Engineer: One asparagine stands out on this target, a muconolactone isomerase domain-containing protein from the Bacteroidota/Chlorobiota group. It sits on a helix where the antibody's heavy-chain loops converge.

The target sequence is: MNQYLVEFDLPDSFTEQFISLIPEQRAQVQKLMRSGKLSNYALSLDRKKLWAFFRGENEQEIVNTINTFPLINYMHPTIHELMFHENVFLQFPVMSMN

The starting antibody Fv is: VH: QVHLQQSGAELMKPGASVKISCKATGYTFTNNIMEWVKQRPGHGLEWLGEISPRYGHTHYNEKFKGKATFTTDTSSNTAYMQLSSLTSEDSAVYYCSRFDVIRGLDYWGQGTSVTVSS VL: DIVMTQATPSIPVTPGESVSISCRSNKSLVGSGGDTYLYWFLQRPGQSPRLLIFRASNRFSGVPDRFSGSGSGTAFTLRISRVEAADVGIYFCLQNHQIPFTFGAGTKLELK

Modelled complex:
């Protein structure tokens, strides 16, 4: 499994149609997180960029996954393959092993 | 192999309606939005809009809103476009094309000719 | 709406020549990430359009390297080196930076 960062360009303003799709977008994101295909999902403060970290066999698999987003026609992705991705939540607690 | 097979040519009378099909093979139909494009001599290529087979969502070019209606049947991997209240302005070749988020309109159907005559 | 302009409707060519086809937009097609949302298609006589170039400069699978795309912002060029008879047809540019997606009027490449 390889790791990818995808940066999405978002529109300057959100139409009512865009906003109406946000609940379905969030649901698809949660589904992908539960399956382990997506690990992190973040929106910039100015709402112009969305970042997401994906796992997959190759770039084409990532493309196939992001094509399933309800909001994909409002987004323009750039895909970066990563050498590593560290997350603070990867540490295991050791203080109460007994 | 991605392949989009469209229904055959249609000869129609003004005021009628026509429904064009686009059957997808070689990929998971619900993974990609389907685009519809109109081609007329002298008017080039015009984007009519799109439909998401997974969600049923549509976006229409405002120029064609009310003229074209998009549907899908996910059990048969087929997208449909219906044109209503046909006039001579609707005489054109109509294409379906698969939307890929990186590559754009990467695969196209063979086109369906619609001719509206008196 | 973003207007796409292909100012030259037809270019006569002799096989073996190099040719450039221009496309301009009235608004920038560059996204905040730096990518350019401009696409080139070829429609051979009697056929549907086929994707040649995506995101201004990337060749689609199976497209020969004698096809190259360049440009950014609002001005774009498709260059064809060593034109072959199979390259005749109409070349379109498309933007998908914003809805509605819009095409240039096309540039026909035809044999002298």
């Amino acid at each position: 499994m390889n790791q990818y960062l995808v940066e999405f360009d978002l529109p300057d303003s959100f139409t009512e149609q865009f906003i109406s799709l946000i609940p379905e977008q969030r649901a698809q994101v949660q589904k992908l997180m539960r399956s382990g295909k997506l690990s992190n999902y973040a929106l910039s403060l100015d709402r112009k960029k969305l970042w997401a970290f994906f796992r997959g066999e190759n770039e084409q698999e990532i493309v196939n996954t992001i094509n399933t987003f309800p909001l994909i026609n409002y987004m323009h992705p750039t895909i970066h393959e990563l050498m590593f991705h560290e997350n603070v939540f990867l540490q295991f607690p050791v203080m109460s092993m007994n | 192999q991605v392949h989009l097979q469209q229904s055959g040519a249609e000869l129609m009378k003004p005021g009628a309606s026509v429904k064009i099909s686009c059957k997808a093979t070689g990929y998971t139909f619900t993974n990609n939005i389907m685009e519809w494009v109109k081609q007329r001599p002298g008017h080039g290529l015009e984007w009519l809009g799109e439909i998401s087979p997974r969600y049923g969502h549509t976006h229409y070019n405002e120029k064609f809103k009310g003229k074209a209606t998009f549907t899908t049947d996910t059990s048969s991997n087929t997208a449909y476009m219906q044109l209503s209240s046909l006039t001579s302005e609707d005489s054109a070749v109509y294409y379906c094309s698969r939307f890929d988020v990186i590559r754009g309109l990467d695969y196209w159907g063979q086109g369906t000719s619609v001719t509206v005559s008196s | 709406d973003i207007v796409m302009t292909q100012a030259t409707p037809s270019i006569p060519v002799t096989p073996g020549e190099s040719v450039s086809i221009s496309c301009r937009s009235n608004k920038s097609l560059v996204g905040s990430g730096g990518d350019t949302y401009l696409y080139w298609f070829l429609q051979r006589p009697g056929q549907s359009p086929r994707l040649l170039i995506f995101r201004a400069s990337n060749r689609f699978s199976g497209v020969p390297d004698r096809f190259s795309g360049s440009g950014s912002g609002t001005a774009f060029t498709l260059r064809i080196s060593r034109v072959e008879a199979a390259d005749v047809g109409i070349y379109f540019c498309l933007q998908n930076h914003q809805i509605p997606f819009t095409f240039g009027a096309g540039t026909k490449l035809e044999l002298k």

Analyst: That is target Asn73, numbering sequentially along each chain rather than by an antibody scheme. The heavy chain mostly covers the surrounding helices, while the light chain meets the strands around target Asp9 and His76. All structures and outcomes here are computed predictions, with no binding measured.

Engineer: What does heavy-chain Asn32→Tyr do in CDR-H1?

Analyst: It is expected to hurt. The asparagine only grazes target Asn67, whereas tyrosine hydrogen-bonds to target Gln60 and Asn64, and heavy-chain Arg103 gains a salt bridge to target Glu59. These added contacts don't explain the loss.

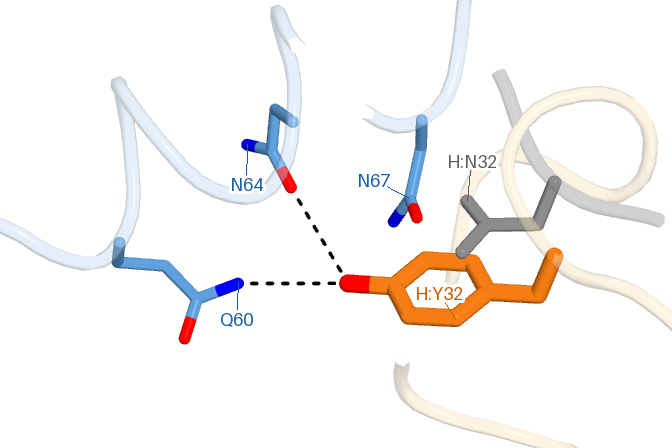
Heavy-chain Asn32→Tyr beside target Gln60, Asn64 and Asn67, with the old side chain gray, the new one orange and target residues blue. Throughout, dashed lines are the polar contacts of just the one model drawn; a bond that most other predictions lack is treated as absent in the text.

Engineer: And heavy-chain Tyr55→Ile, in CDR-H2?

Analyst: Predicted binding is greatly reduced. Tyrosine rests on target Pro70 and hydrogen-bonds to target Gln28 and the Thr68 backbone. With isoleucine, the model cannot place the antibody reliably. A short, branched side chain probably replaces neither the flat ring nor its hydroxyl.

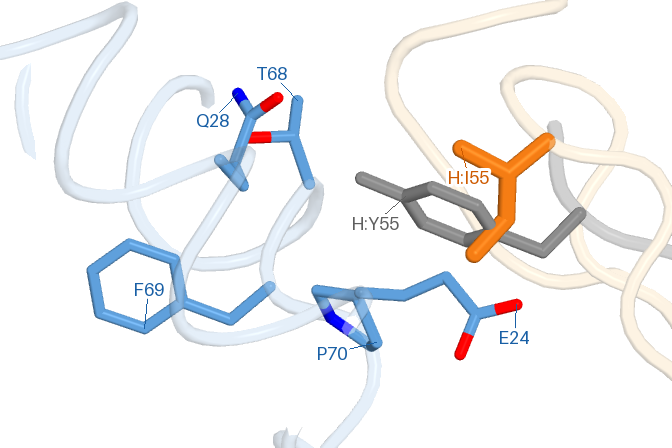
Heavy-chain Tyr55→Ile with target Gln28, Thr68 and Pro70.

Engineer: How does light-chain Tyr37→Phe fare in CDR-L1?

Analyst: Predicted binding is essentially unchanged. The ring still lies against target His76, while the hydrogen bond to target Asp9 goes with the hydroxyl. That bond appears dispensable, perhaps because water serves these polar groups about as well.

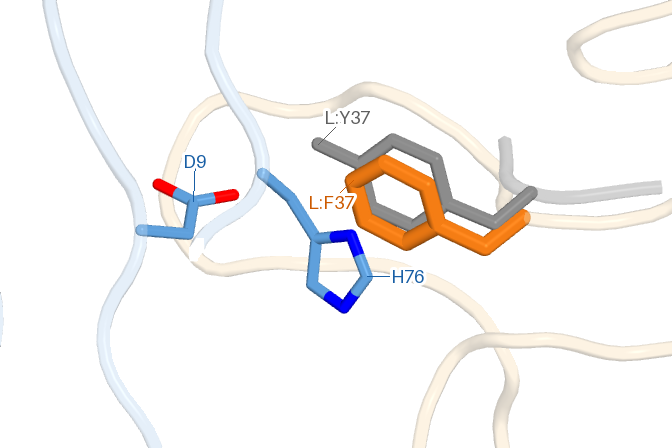
Light-chain Tyr37→Phe with target Asp9 and His76.

Engineer: What about the same substitution at another position, heavy-chain Tyr55→Phe?

Analyst: This variant is expected to be a weaker binder. Phenylalanine stays against target Pro70 and touches Thr68, but cannot hydrogen-bond to Gln28 or the Thr68 backbone. Here the hydroxyl seems to matter, and the milder loss than with isoleucine suggests the ring contributes too.

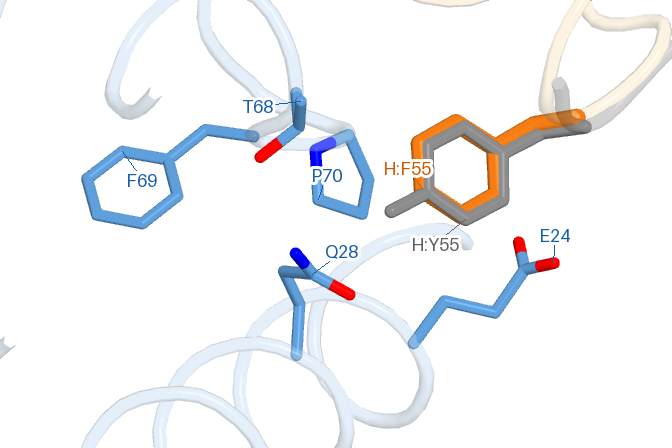
Heavy-chain Tyr55→Phe with target Gln28, Thr68 and Pro70.

Engineer: Where does heavy-chain Asn32→His land?

Analyst: It is about level with the running best, still the starting design. Histidine brushes target Asn64 as well as Asn67, and heavy-chain Arg103 again pairs with target Glu59. That salt bridge has now appeared twice without a predicted benefit. This position may tolerate a modest side chain more readily than a bulky tyrosine.

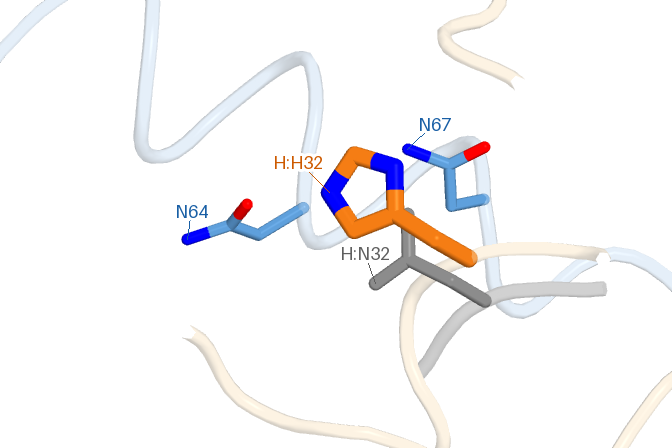
Heavy-chain Asn32→His with target Asn64 and Asn67.

Engineer: What follows from heavy-chain Arg54→Glu, in CDR-H2?

Analyst: It is predicted to diminish binding sharply. Arginine leans on target Thr68, with its positive charge near target Lys31. Reversing the charge might seem to turn repulsion into attraction, yet no dependable complex emerges. Possibly the contact with Thr68 matters more and glutamate supports it poorly.

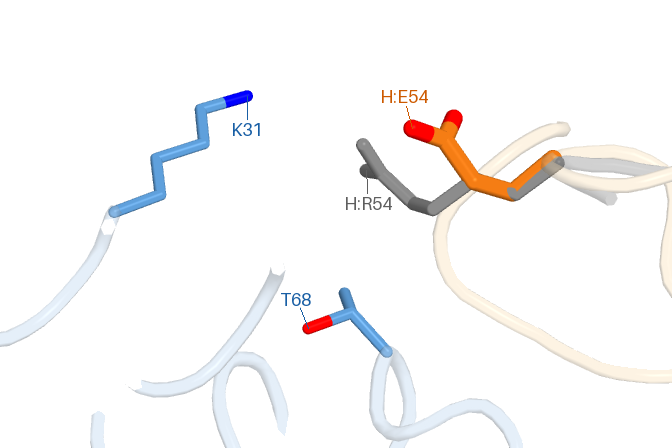
Heavy-chain Arg54→Glu, overlaid on the earlier design's pose, with target Lys31 and Thr68.

Engineer: In CDR-H3, what does heavy-chain Asp100→Ser do?

Analyst: The result is far inferior by the score. Aspartate hydrogen-bonds to target Asn67, and with serine the binding geometry becomes uncertain. A small neutral hydroxyl may lack the reach or charge needed here.

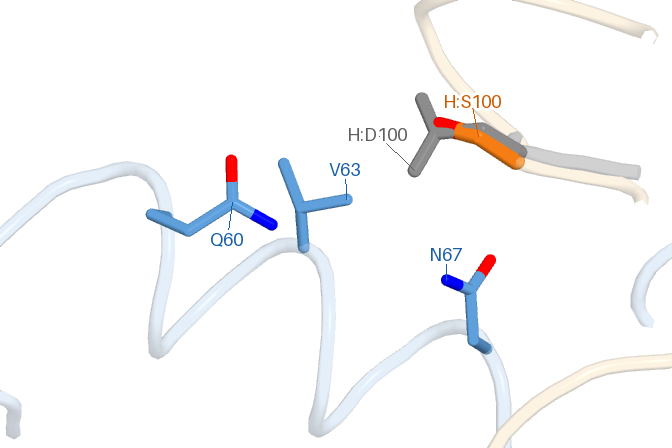
Heavy-chain Asp100→Ser with target Gln60, Val63 and Asn67.

Engineer: And heavy-chain Asp100→Glu?

Analyst: Predicted binding holds roughly steady. Glutamate gives up the bond to target Asn67 and settles against Val63. Elsewhere, heavy-chain Arg103 forms its salt bridge with target Glu59, and light-chain Ser32 makes a backbone hydrogen bond with target Lys49. Taken with serine, this suggests that an acidic group matters more than the particular bond to Asn67, although the new contacts could be compensating.

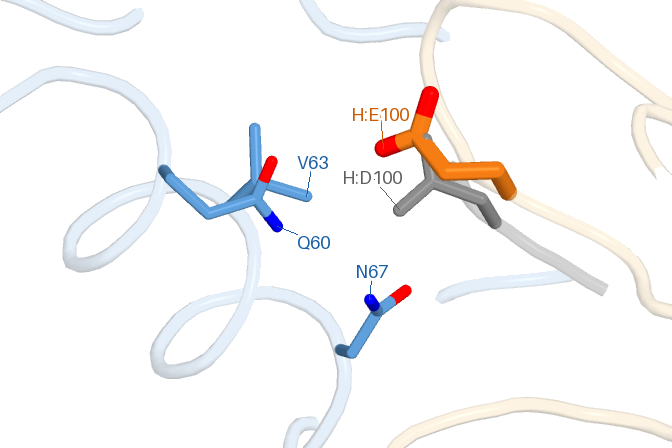
Heavy-chain Asp100→Glu with target Gln60, Val63 and Asn67.

Engineer: How does heavy-chain Arg54→Leu compare?

Analyst: It makes little difference to predicted binding. Leucine keeps the contact with target Thr68 and removes the positive charge near Lys31. I infer that the useful part of arginine is its hydrocarbon stem, which leucine can imitate, and that the repulsion costs little.

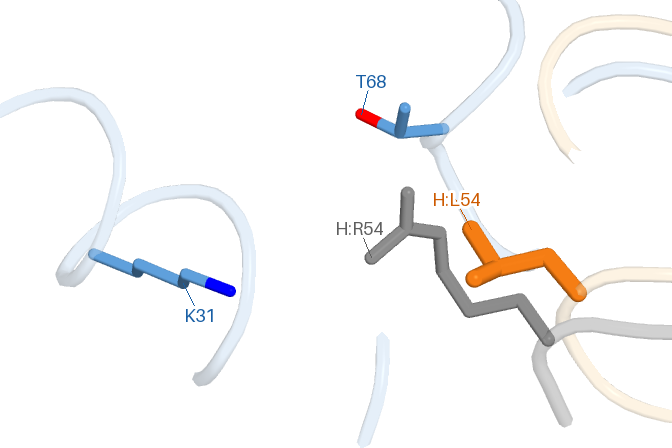
Heavy-chain Arg54→Leu with target Lys31 and Thr68.

Engineer: What happens with light-chain Phe101→Ser, in CDR-L3?

Analyst: A weaker binder is expected. Neither residue touches the target consistently, so direct contacts offer no explanation. The ring might support neighbouring loops or the pairing of the heavy and light chains.

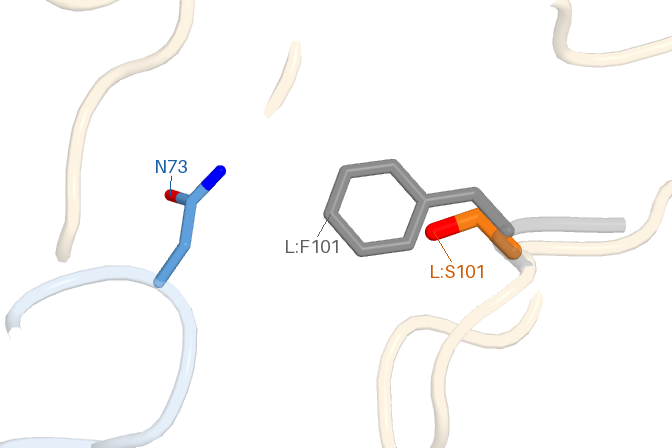
Light-chain Phe101→Ser with target Asn73.

Engineer: What does the step to heavy-chain Arg54→Asn give?

Analyst: It is expected to hurt badly. Arginine's contact with target Thr68 gives way to a complex the model cannot settle on. Asparagine and glutamate both put polar groups closer to the backbone than arginine does, and both fare poorly while leucine is tolerated. That pattern points to a need for nonpolar surface against Thr68.

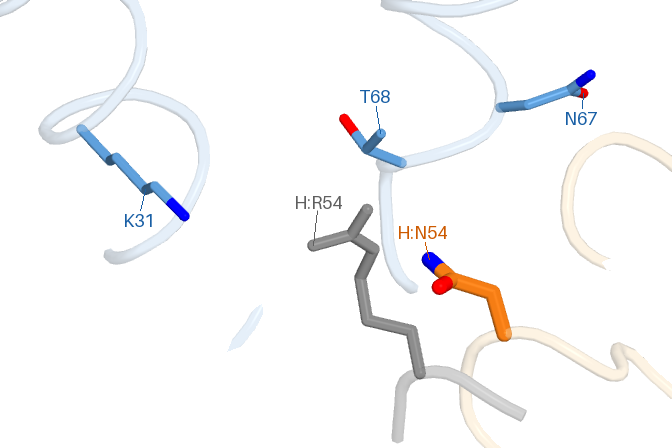
Heavy-chain Arg54→Asn with target Lys31, Asn67 and Thr68.

Engineer: And light-chain Tyr37→Trp?

Analyst: Predicted binding is improved, and this becomes the running best. Tryptophan loses the hydrogen bond to target Asp9 but spreads across both His76 and Pro77. Since phenylalanine drops the same bond with no benefit, the gain probably comes from the broader ring, which suits the flat faces of histidine and proline.

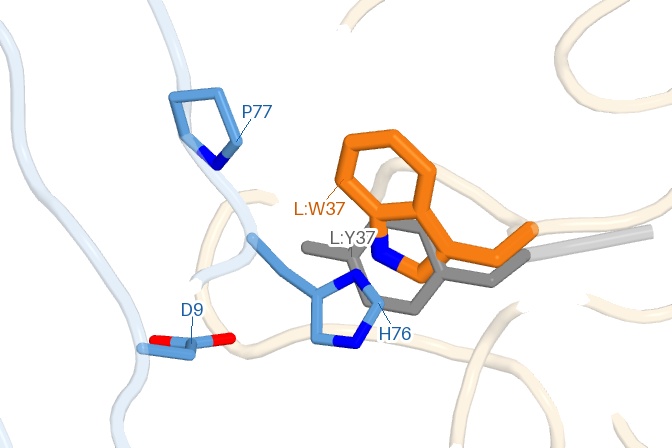
Light-chain Tyr37→Trp with target Asp9, His76 and Pro77.

Engineer: With that tryptophan in place, what does heavy-chain Ile102→Leu do in CDR-H3?

Analyst: It is predicted to boost binding, so the running best now carries both mutations. In this background either side chain sits against target Val63, and light-chain Arg55 loses its hydrogen bond to the target Pro77 backbone. The contacts leave the gain unexplained, though leucine branches farther from the backbone and may fit this hydrophobic spot more comfortably.

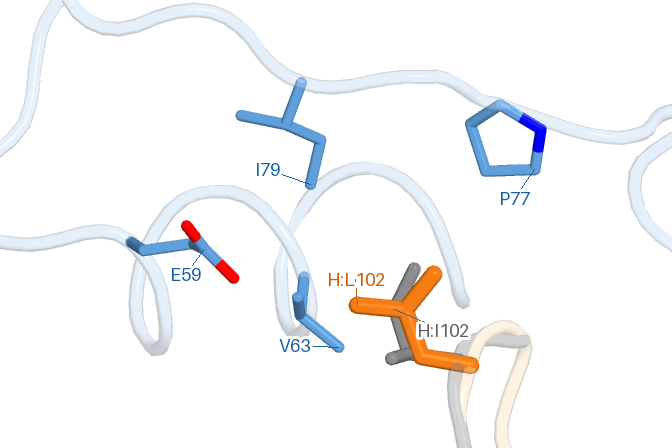
Heavy-chain Ile102→Leu with target Val63, Pro77 and Ile79.

Engineer: What about adding light-chain Gly33→Leu, in CDR-L1?

Analyst: That is inferior to the running best by the score. Glycine just skims target Asp9 and Thr78. Leucine presses against target Glu7, Phe8, Asp9 and Lys49 and makes a backbone hydrogen bond with Asp9, while light-chain Asp35 gains a bond to target Thr78. Covering mostly charged residues with a greasy side chain may be costly, or the loop may need glycine's flexibility.

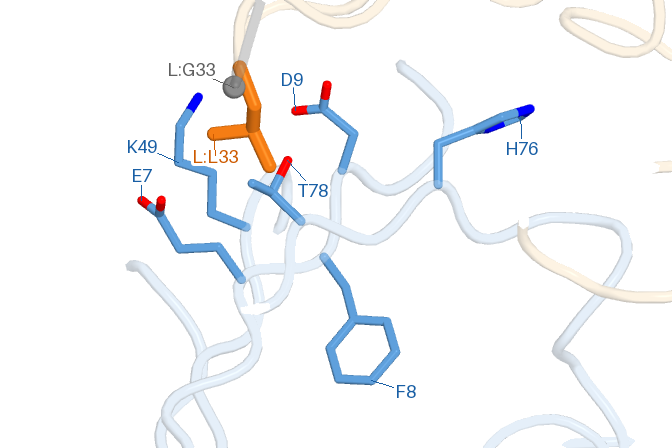
Light-chain Gly33→Leu with target Glu7, Phe8, Asp9 and Lys49.

Engineer: How does heavy-chain Phe99→Asn fare in CDR-H3?

Analyst: It is expected to be a much weaker binder. Phenylalanine lies against target Asn73, and without it the model finds no convincing arrangement. Although Asn73 is polar, its flat amide can rest on an aromatic ring, and a small polar replacement probably leaves that pocket incomplete.

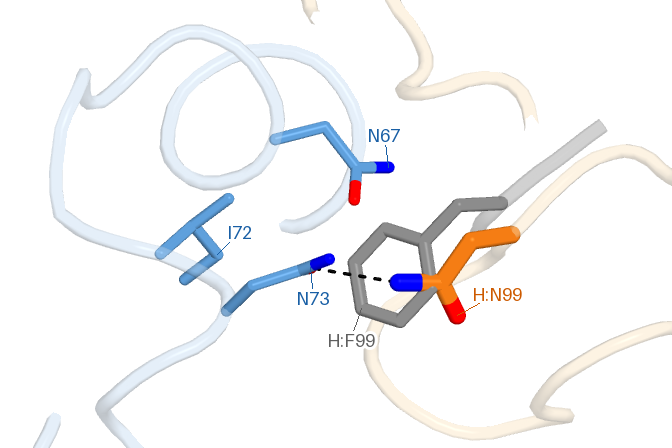
Heavy-chain Phe99→Asn with target Asn67, Ile72 and Asn73.

Engineer: And heavy-chain Tyr55→Leu?

Analyst: Predicted binding is reduced. In the running best, tyrosine covers target Pro70 and hydrogen-bonds to the Thr68 backbone. Leucine touches target Pro70 and Glu24 but cannot make that bond, and heavy-chain His57 loses its own bond to Glu24. Like isoleucine and phenylalanine, it suggests that hydrophobic contact alone is not enough here.

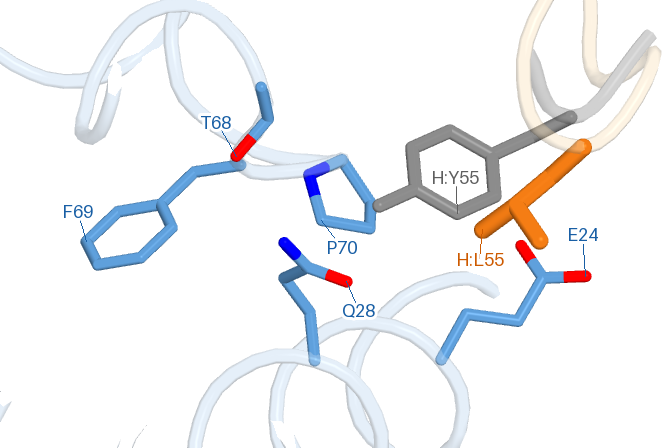
Heavy-chain Tyr55→Leu with target Glu24, Thr68 and Pro70.

Engineer: What does light-chain Trp37→Tyr do, with heavy-chain Leu102 retained?

Analyst: Predicted binding is much reduced. Tyrosine keeps target His76 and regains the bond to Asp9, but no longer packs against Pro77. Hydrogen bonds also return from light-chain Gly33, Asp35 and Arg55 to target Asp9, Thr78 and the Pro77 backbone, respectively. Apparently they cannot make up for the broad ring. The drop is larger than the earlier gain from tryptophan, hinting that the leucine's benefit depends on it.

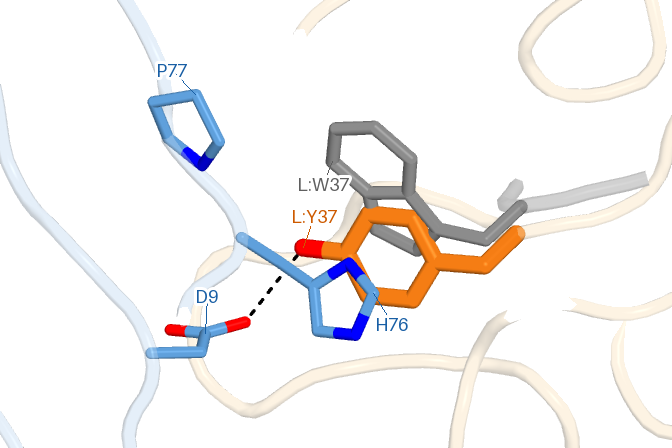
Light-chain Trp37→Tyr with target Asp9, His76 and Pro77.

Engineer: Which design comes out best overall?

Analyst: The one with heavy-chain Ile102→Leu/light-chain Tyr37→Trp. It is expected to be a much stronger binder than the start, and its interface is modelled with confidence.

Its sequence is: VH: QVHLQQSGAELMKPGASVKISCKATGYTFTNNIMEWVKQRPGHGLEWLGEISPRYGHTHYNEKFKGKATFTTDTSSNTAYMQLSSLTSEDSAVYYCSRFDVLRGLDYWGQGTSVTVSS VL: DIVMTQATPSIPVTPGESVSISCRSNKSLVGSGGDTWLYWFLQRPGQSPRLLIFRASNRFSGVPDRFSGSGSGTAFTLRISRVEAADVGIYFCLQNHQIPFTFGAGTKLELK

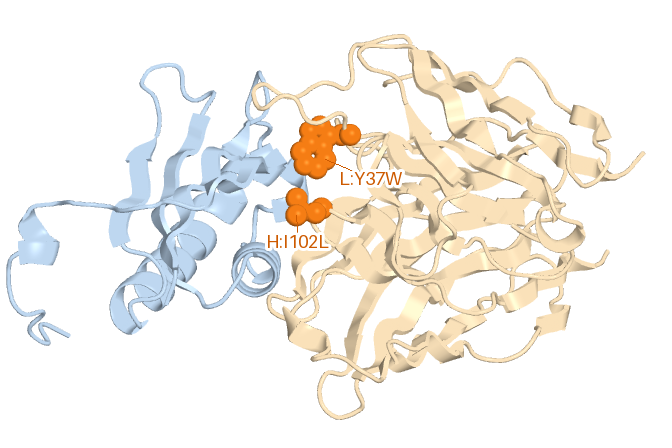
The whole final complex, with the target pale blue, the antibody pale orange, and heavy-chain Leu102 and light-chain Trp37 as orange spheres.

Engineer: So what does this target want from a binder?

Analyst: The predictions favor well-placed rings and nonpolar surfaces, backed by selected polar groups. That means tryptophan at light-chain 37 over target His76 and Pro77, together with leucine at heavy-chain 102 against target Val63. On the heavy chain, they also favor Phe99 against target Asn73, and Tyr55 with its ring on target Pro70 and its hydroxyl bonded to the Thr68 backbone. Heavy-chain 54 suits arginine or leucine against target Thr68, and heavy-chain 100 suits aspartate or glutamate. Heavy-chain Glu50, bonded to target Asn73, and Val101, nestled among target Ile66, Asn67, Ile72 and Pro77, also belong to the interface but remain untested.

The predictions disfavor glutamate or asparagine at heavy-chain 54, small polar replacements at heavy-chain 99 or 100, and any of the tested substitutes for heavy-chain Tyr55. They also argue against large side chains at heavy-chain 32 and light-chain 33, and against shrinking light-chain Phe101 despite its lack of steady target contact. Extra hydrogen bonds and salt bridges are, on their own, a poor guide to predicted binding at this site.